The target was a glutathione S-transferase family protein from Rhodobacterales.

Target sequence: MAYHLYWLSGVPSVWRVMLALNLKKIRYTETRFDPGSAEMSDPSFLQINPRGQVPVLMTPDGPIRESLAILAYLDRVKSEPPLFGRSATEAGVIWQWIMDYENHLRGAMVTLATIAFTGEQKTRAADLAGAMQVGVREFATILHRLRLMPWLGGNKISAADIVLYPGIQWMRRSLDHLEPSELHDMMHNPALKNWEQKIERLPKFERTVPPGWSTDAPMNIVGLA

Starting nanobody, numbered sequentially along the chain: QLQLQESGPGLVKPSETLSLTCTVSGGSVKSLSYVWGWIRQPPGKGLEWIGDISLRRNPKYNPSLENRVTISVDTSKNQFSLKLSSVTAADTAVYYCARFEILSRGRLRLDVRGQGTLVTVSS

Predicted structure:
């Protein structure tokens, strides 16, 4: 029985699903859309996802949209390795890190990326400063956790790691186009780099790297938000 | 086990372009934790950093060479390359490809180096 993934290069939520599929060793076929493609507005795709967005995973039980819903589905289909822990405490901690990112850091990442890749540093200086301040606050907590635990959720890789990793890579790309800052320095902390290297050593990790990142082509932020 | 192997012509005429390729085996140029680059050692002198690149980070070049140097990545071949234009005898050196680890405050630490290849610029 085959799984099929609809996706775009570089979309953080797509990257989460690809990492989860690889970690669980689930085979899948794929359709990659081009940014701004009319295919995502086709009536046939809108029946699969009414918002015309990716990722969508086609399963034997029908289509599933939303990356966190897809992760939850995959964790029930193939329990090993568990993405959401085995106990109430483990599940709570993993979800806490996921929701901390979704509610308190993701917006800053989107703001940094948008400003960096549209050249709005001067016209949106206050927004940039605010996003930097949020980043410093949130990374202080992330770095403290990674000094104490090998993974965000605890002693084993989990959905917390898979959810945060893509957004953190977008933050790094964004910061490479901005003036050096305290957030730049924090993102070079050895605990963070070691955590990233462990994820990057996962089987078939290189196949998840956004193919649009391999060139000097203009930066594309479609689907980032 | 990661290995880096330089390839390209060992003799280049003045004013032409020096072109070298580094083939990566036992690892991937798609790694986001590492930076891939070139260093050289002119006869009787120390090592000189030429530049580096990764998929996440814009290329960075030695300011003394930046007008003449291009480093690029070919992910389909698991390779990265060096082009140095308008060469003179001063560009004669042993050229090494390398993988670097990124440290705090933008510093790089040489992690793995190839065996090196001598490029002589001569008529």
């Amino acid at each position: 029985m085959a799984y099929h993934l609809y996706w775009l290069s570089g979309v953080p939520s797509v990257w989460r699903v690809m990492l989860a599929l690889n970690l669980k060793k689930i085979r899948y076929t794929e359709t990659r859309f081009d940014p701004g493609s009319a295919e995502m507005s086709d009536p046939s795709f809108l029946q699969i996802n009414p918002r015309g967005q990716v990722p969508v995973l086609m399963t034997p039980d029908g289509p599933i949209r939303e990356s966190l819903a897809i992760l939850a589905y995959l964790d029930r289909v193939k329990s090993e390795p568990p993405l959401f822990g085995r106990s109430a405490t483990e599940a709570g901690v993993i979800w806490q890190w996921i929701m901390d990112y979704e509610n308190h850091l993701r917006g800053a990442m989107v703001t940094l990326a948008t400003i960096a890749f549209t050249g709005e540093q001067k016209t949106r200086a206050a927004d940039l400063a605010g996003a930097m301040q949020v980043g410093v606050r949130e990374f202080a907590t992330i770095l403290h956790r990674l000094r104490l635990m090998p993974w965000l959720g605890g002693n084993k890789i989990s959905a917390a790691d898979i959810v945060l990793y893509p957004g953190i890579q977008w933050m790094r790309r964004s910061l490479d186009h901005l003036e050096p800052s305290e957030l730049h320095d924090m993102m070079h902390n050895p605990a963070l780099k070691n955590w990233e290297q462990k994820i990057e050593r996962l089987p078939k990790f290189e196949r998840t790297v956004p193919p649009g990142w391999s060139t000097d082509a203009p930066m594309n932020i479609v689907g980032l938000a | 086990q990661l290995q880096l192997q330089e390839s390209g012509p060992g003799l280049v005429k003045p004013s032409e372009t020096l072109s070298l390729t580094c083939t990566v085996s036992g690892g991937s140029v798609k790694s986001l934790s590492y930076v891939w680059g070139w260093i050289r050692q002119p006869p009787g002198k120390g090592l000189e950093w030429i530049g580096d690149i990764s998929l996440r980070r814009n290329p960075k070049y030695n300011p003394s060479l930046e007008n003449r140097v291009t480093i690029s990545v070919d992910t389909s071949k698991n390779q990265f390359s060096l082009k140095l234009s308008s060469v003179t005898a001063a560009d004669t050196a042993v050229y090494y490809c390398a993988r670097f680890e990124i440290l705090s405050r933008g510093r790089l630490r040489l992690d793995v180096r190839g065996q090196g290849t001598l490029v002589t610029v001569s008529s």

Every structure and every effect on binding described here was predicted by computation, and none was measured.

## Round 1: R105V

The substitution R105V, in the binder's CDR3, was disfavored by the calculation. It exchanged a long, positive side chain for a short, branched hydrophobic one. Neither version could be placed reliably on the target, so no contacts explained the difference, and the starting design remained the parent sequence.

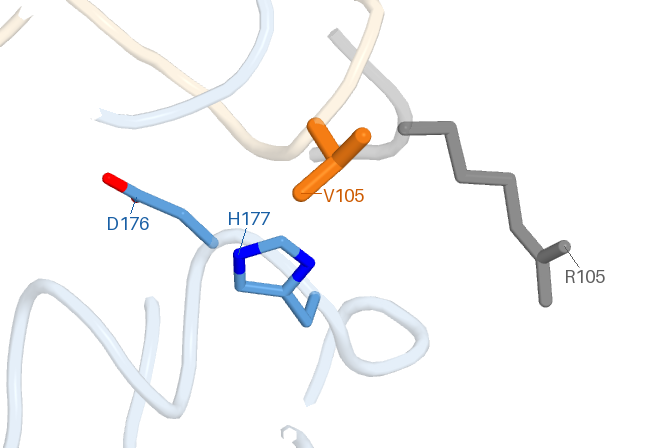
R105V near target Asp176 and His177, with the old binder laid onto the new pose, the old side chain gray, the new one orange and target residues blue. Here and below, any dashes link polar atoms that lie close in one sampled model; the text counts only contacts that most of the models share.

## Round 2: R105G

With R105G, computed binding went down. Glycine removed the side chain altogether and allowed the backbone more freedom, but the binding geometry was still too uncertain to interpret. Arg105 stayed.

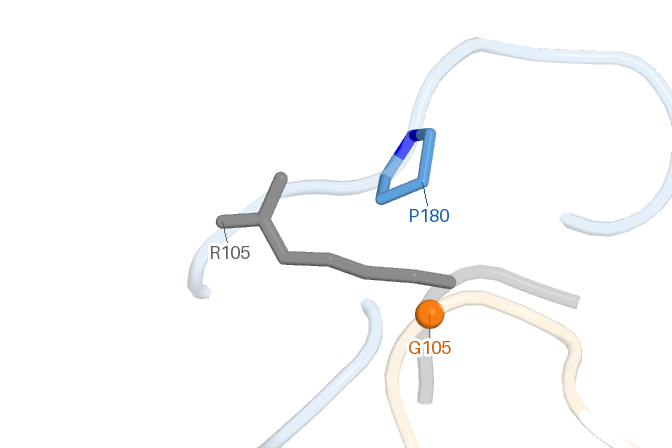
R105G beside target Pro180, with the old binder overlaid on the new pose.

## Round 3: S31T

S31T, in CDR1, made the nanobody far more likely to bind, by the model. A well-defined complex appeared for the first time, with binder Thr31 resting against Glu200 in a target helix. Threonine keeps serine's hydroxyl and adds a methyl group, which may have supplied packing surface or steadied the loop. This variant became the parent sequence.

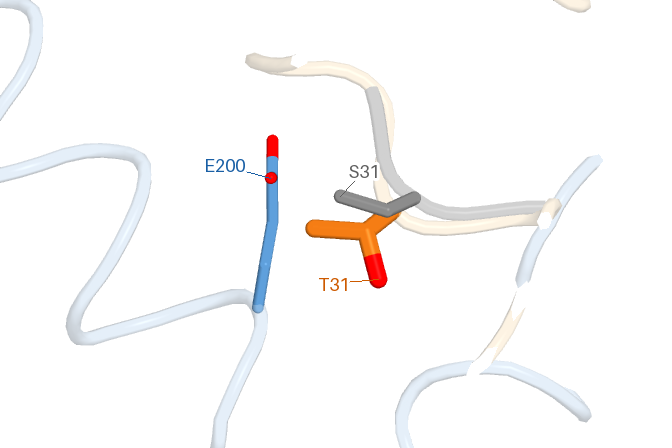
S31T and target Glu200.

## Round 4: S33E

The modelled interaction became much weaker with S33E. In the parent sequence, Ser33 of CDR1 had formed hydrogen bonds with target Glu200, including one involving the backbone, whereas the variant had no dependable placement. Bringing a larger, negative side chain up to a target carboxylate probably replaced hydrogen bonding with repulsion. Serine was retained.

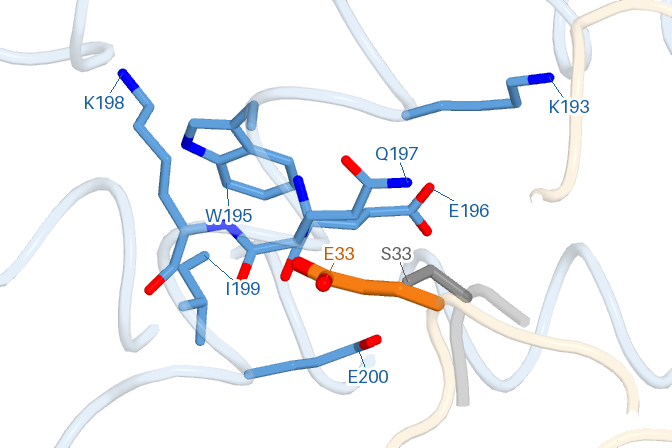
S33E laid onto the parent's pose, along the target stretch from Lys193 to Glu200.

## Round 5: L32K

L32K was far inferior by the score and was set aside. Leu32 of CDR1 had lain against target Trp15 and made a backbone hydrogen bond to Glu200. With lysine there, the model no longer settled on a complex. An aromatic surface suits a nonpolar side chain, and the cost of partly burying a charge was a plausible cause.

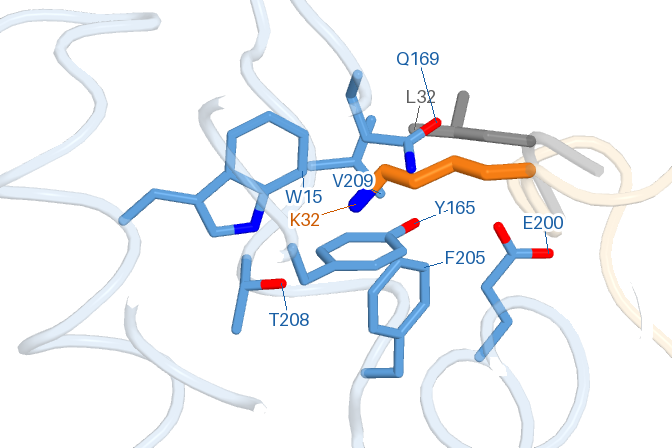
L32K on the parent's pose, among target residues including Trp15, Tyr165, Glu200 and Phe205.

## Round 6: R105N

The calculation strongly disfavored R105N. Binder Arg105 had been packed against Pro180 in a target loop, and the asparagine variant lost the defined binding mode. Asparagine is shorter and neutral, so either reach or charge could have been missed. The parent sequence was unchanged.

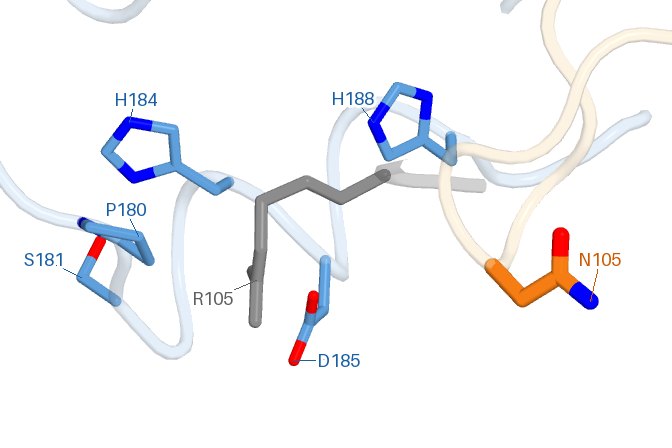
R105N on the parent's pose, near target Pro180, His184 and Asp185.

## Round 7: R105I

Computed binding fell sharply with R105I, which was not kept. Isoleucine could in principle have replaced arginine's packing against target Pro180, yet no reliable complex emerged. Together with valine, glycine and asparagine, it suggested that this position needed length, positive charge or both, and that hydrophobicity alone was insufficient.

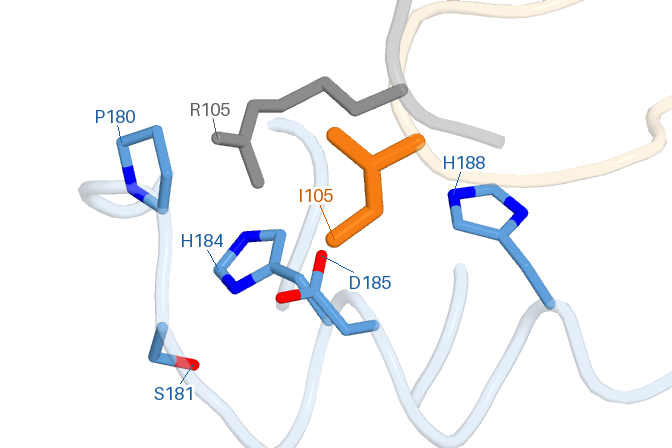
R105I on the parent's pose, near target Pro180, Asp185 and His188.

## Round 8: S104G

S104G, in CDR3, strengthened the modelled interaction and joined Thr31 in the parent sequence. Ser104 had only grazed target His188, while Gly104 lay in light contact with Leu175, Asp176, Leu178, Pro180 and His184.

The binder also shifted on the target, rearranging the contacts of CDR1. Its Lys30 left target Val209 and formed a salt bridge with Glu206, and its Thr31 moved from Glu200 to Gln197. Binder Leu32 gained packing against Gln169, while Ser33 lost its backbone hydrogen bond to Glu200. Glycine's small size and backbone freedom may have permitted this new seating, in which case the benefit extended well beyond the substituted site.

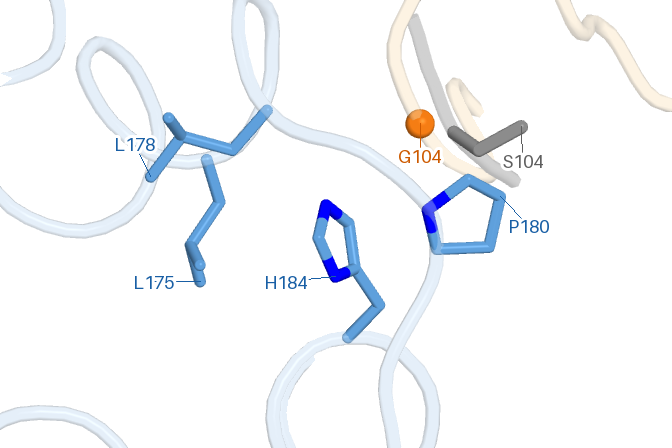
S104G with target Leu175, Leu178, Pro180 and His184, the old binder overlaid on the new pose.

## Round 9: E101A

By the model, E101A left the nanobody much less likely to bind. Glu101 of CDR3 had packed against target His188 and formed a salt bridge with Lys193. Alanine offered neither the charge nor the reach, which probably explained why the variant could not be positioned with confidence. Glu101 was kept.

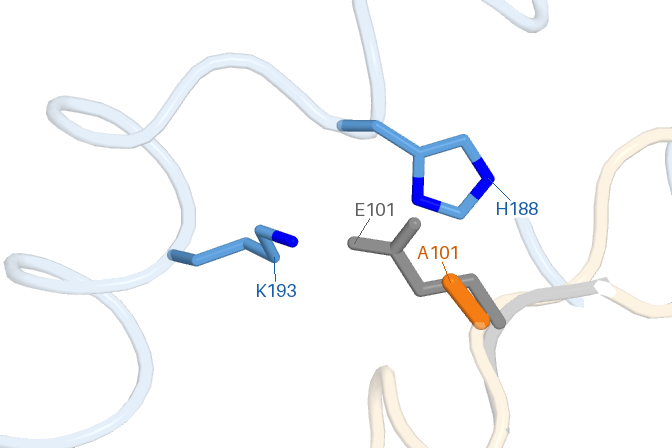
E101A on the parent's pose, with target His188 and Lys193.

## Round 10: L103I

L103I left computed binding about the same. Leu103 of CDR3 had brushed target Pro180, His184 and His188, and isoleucine kept the first two of these light contacts. Nearby, binder Arg105 exchanged packing against His177 for packing against Glu179. So loosely engaged a position apparently accepted either isomer, and the parent sequence retained leucine.

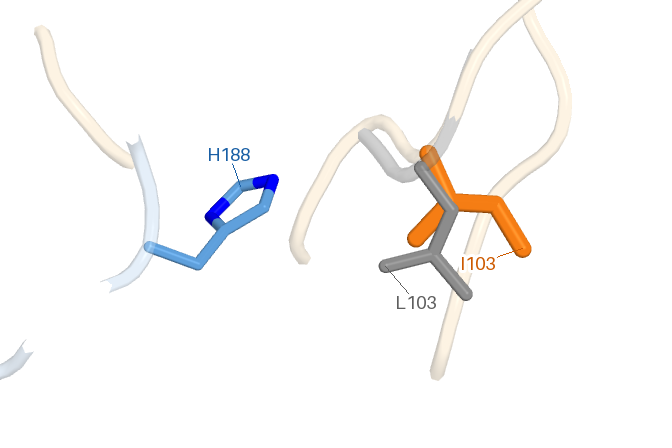
L103I and target His188.

## Round 11: S54N

S54N, in CDR2, proved far inferior by the score and was dropped. Ser54 had made only marginal contact with target Ser214, yet the variant lacked a trustworthy pose. That contact did not explain so large an effect, although the bulkier amide may have disturbed the loop's own shape.

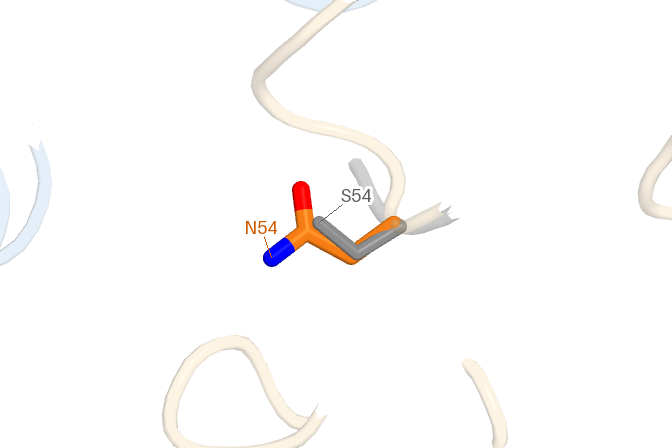
S54N on the parent's pose, with no target residue close enough to be drawn.

## Round 12: R56G

R56G greatly weakened the modelled interaction. Arg56 of CDR2 had formed a salt bridge with target Asp176 and a backbone hydrogen bond to Arg173. It had also packed against Arg173 and Arg172, despite lying close to the latter's like charge. The glycine variant gave no well-defined complex, presumably because the lost ion pair and packing outweighed any relief from repulsion. Arginine remained.

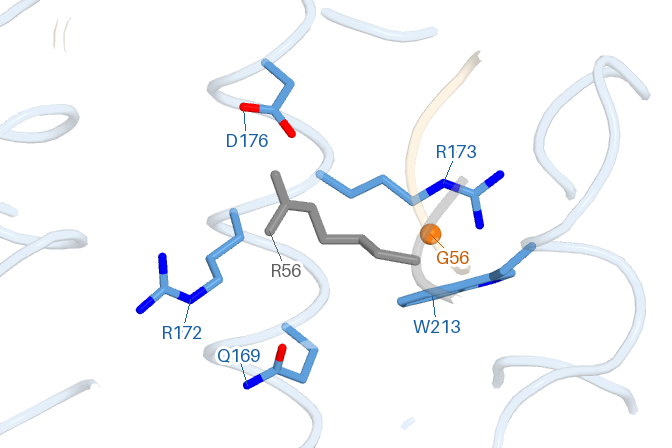
R56G with target Arg172, Arg173, Asp176 and Trp213.

## Round 13: S33E

S33E, now made in the parent sequence carrying Gly104, was again heavily disfavored by the calculation. In the shifted complex, binder Ser33 lay against target Lys193, seemingly a good partner for glutamate, but the variant found no reliable placement. The site may have been too tight, or too close to acidic residues on the same target helix. Serine stayed.

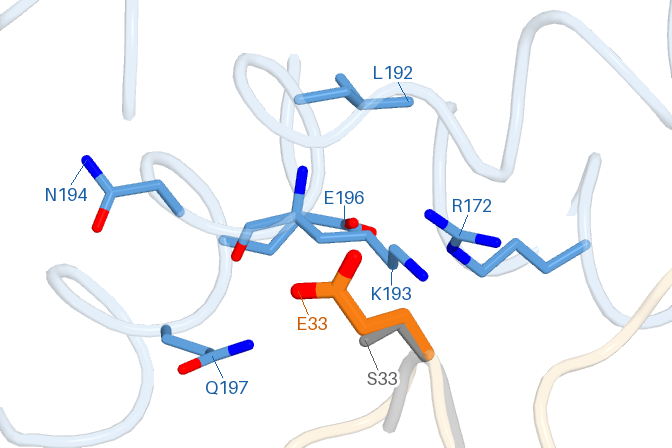
S33E on the parent's pose, near target Arg172, Lys193, Glu196 and Gln197.

## Round 14: E101H

With E101H, computed binding dropped steeply, and the parent sequence stood. The defined complex was lost, along with binder Glu101's contacts to target His188 and Lys193. Histidine offered bulk that alanine had lacked, but no negative charge, so both results pointed to the salt bridge with Lys193 as the likely requirement.

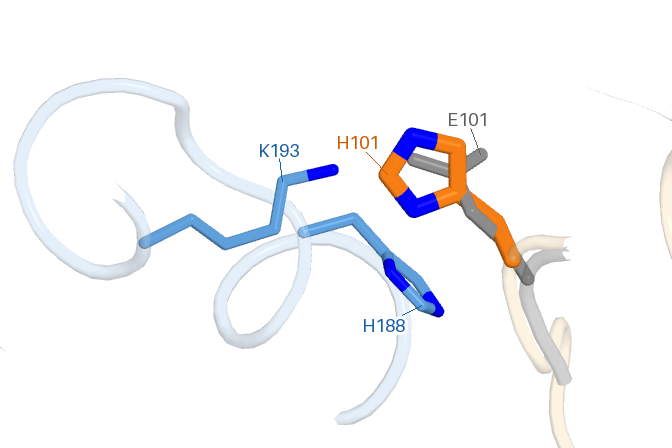
E101H on the parent's pose, beside target His188 and Lys193.

## Round 15: R105K

R105K was favored by the calculation and entered the parent sequence. In the shifted complex, binder Arg105 had made backbone-to-backbone hydrogen bonds with target Asp176 and Leu178, packed against His177 and formed a salt bridge with Glu179. Lysine preserved the hydrogen bonds and the His177 contact, added packing against Leu178 and gave up the salt bridge.

That particular ion pair therefore seemed dispensable. Unlike the earlier replacements, which were tried before the shift, lysine remained long and positive, and its slimmer tip may have fitted the target loop better.

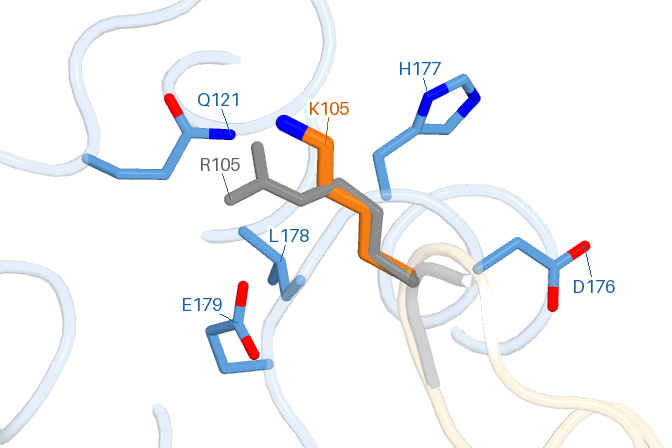
R105K with target Asp176, His177, Leu178 and Glu179.

## Round 16: R56K

R56K made binding far less likely, by the model, and was not adopted. Although the charge was conserved, the variant had no dependable pose in which to reproduce Arg56's contacts with target Arg172, Arg173 and Asp176. Arginine's flat guanidinium group can stack against other arginines while donating hydrogen bonds to a carboxylate, and this site probably relied on that shape as well as on charge.

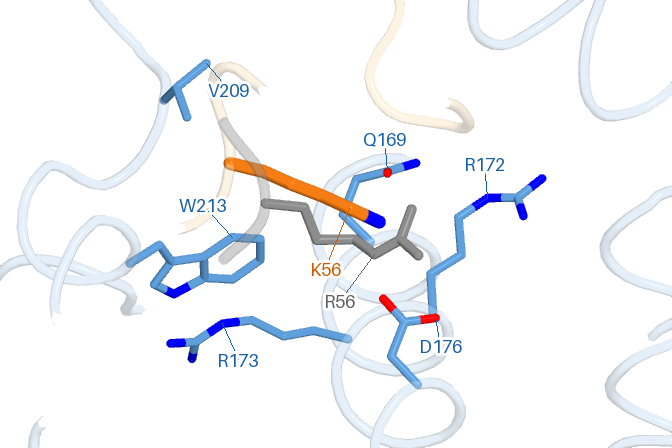
R56K among target Gln169, Arg172, Arg173 and Asp176.

## The final design and the target's preferences

The best design carried S31T+S104G+R105K. It was far superior to the starting nanobody by the score, and its interface was predicted with confidence.

Final sequence: QLQLQESGPGLVKPSETLSLTCTVSGGSVKTLSYVWGWIRQPPGKGLEWIGDISLRRNPKYNPSLENRVTISVDTSKNQFSLKLSSVTAADTAVYYCARFEILGKGRLRLDVRGQGTLVTVSS

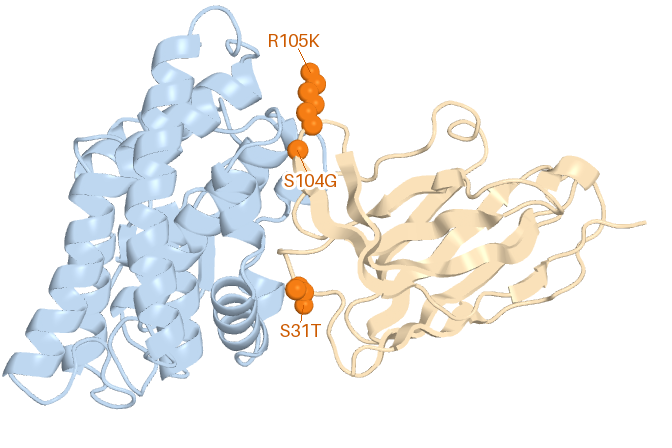
The whole final complex, with the target pale blue, the binder pale orange and the side chains that differ from the start as orange spheres.

The predictions favored a binder that engaged this target through all three loops. In CDR1, they preferred threonine at position 31 against target Gln197, nonpolar leucine at 32 against Gln169, Glu200 and Phe205, and a small serine at 33 beside Arg172 and Lys193. In CDR2, they called for arginine at 56, paired with target Asp176. In CDR3, they favored an acidic side chain at 101 for target Lys193, glycine at 104, and a long, positive residue at 105, preferably lysine, with its backbone bonded to Asp176 and Leu178. Position 103 accepted leucine or isoleucine. Other contacts, such as binder Lys30 with target Glu206 and binder Asn58 with target Trp213 and Asp216, were never tested by substitution.

The calculations disfavored lysine at binder position 32, glutamate at 33, asparagine at 54, loss of the acid at 101, and shorter, neutral residues at 105. They also argued against treating arginine and lysine as interchangeable, since the exchange that raised computed binding at position 105 lowered it sharply at position 56.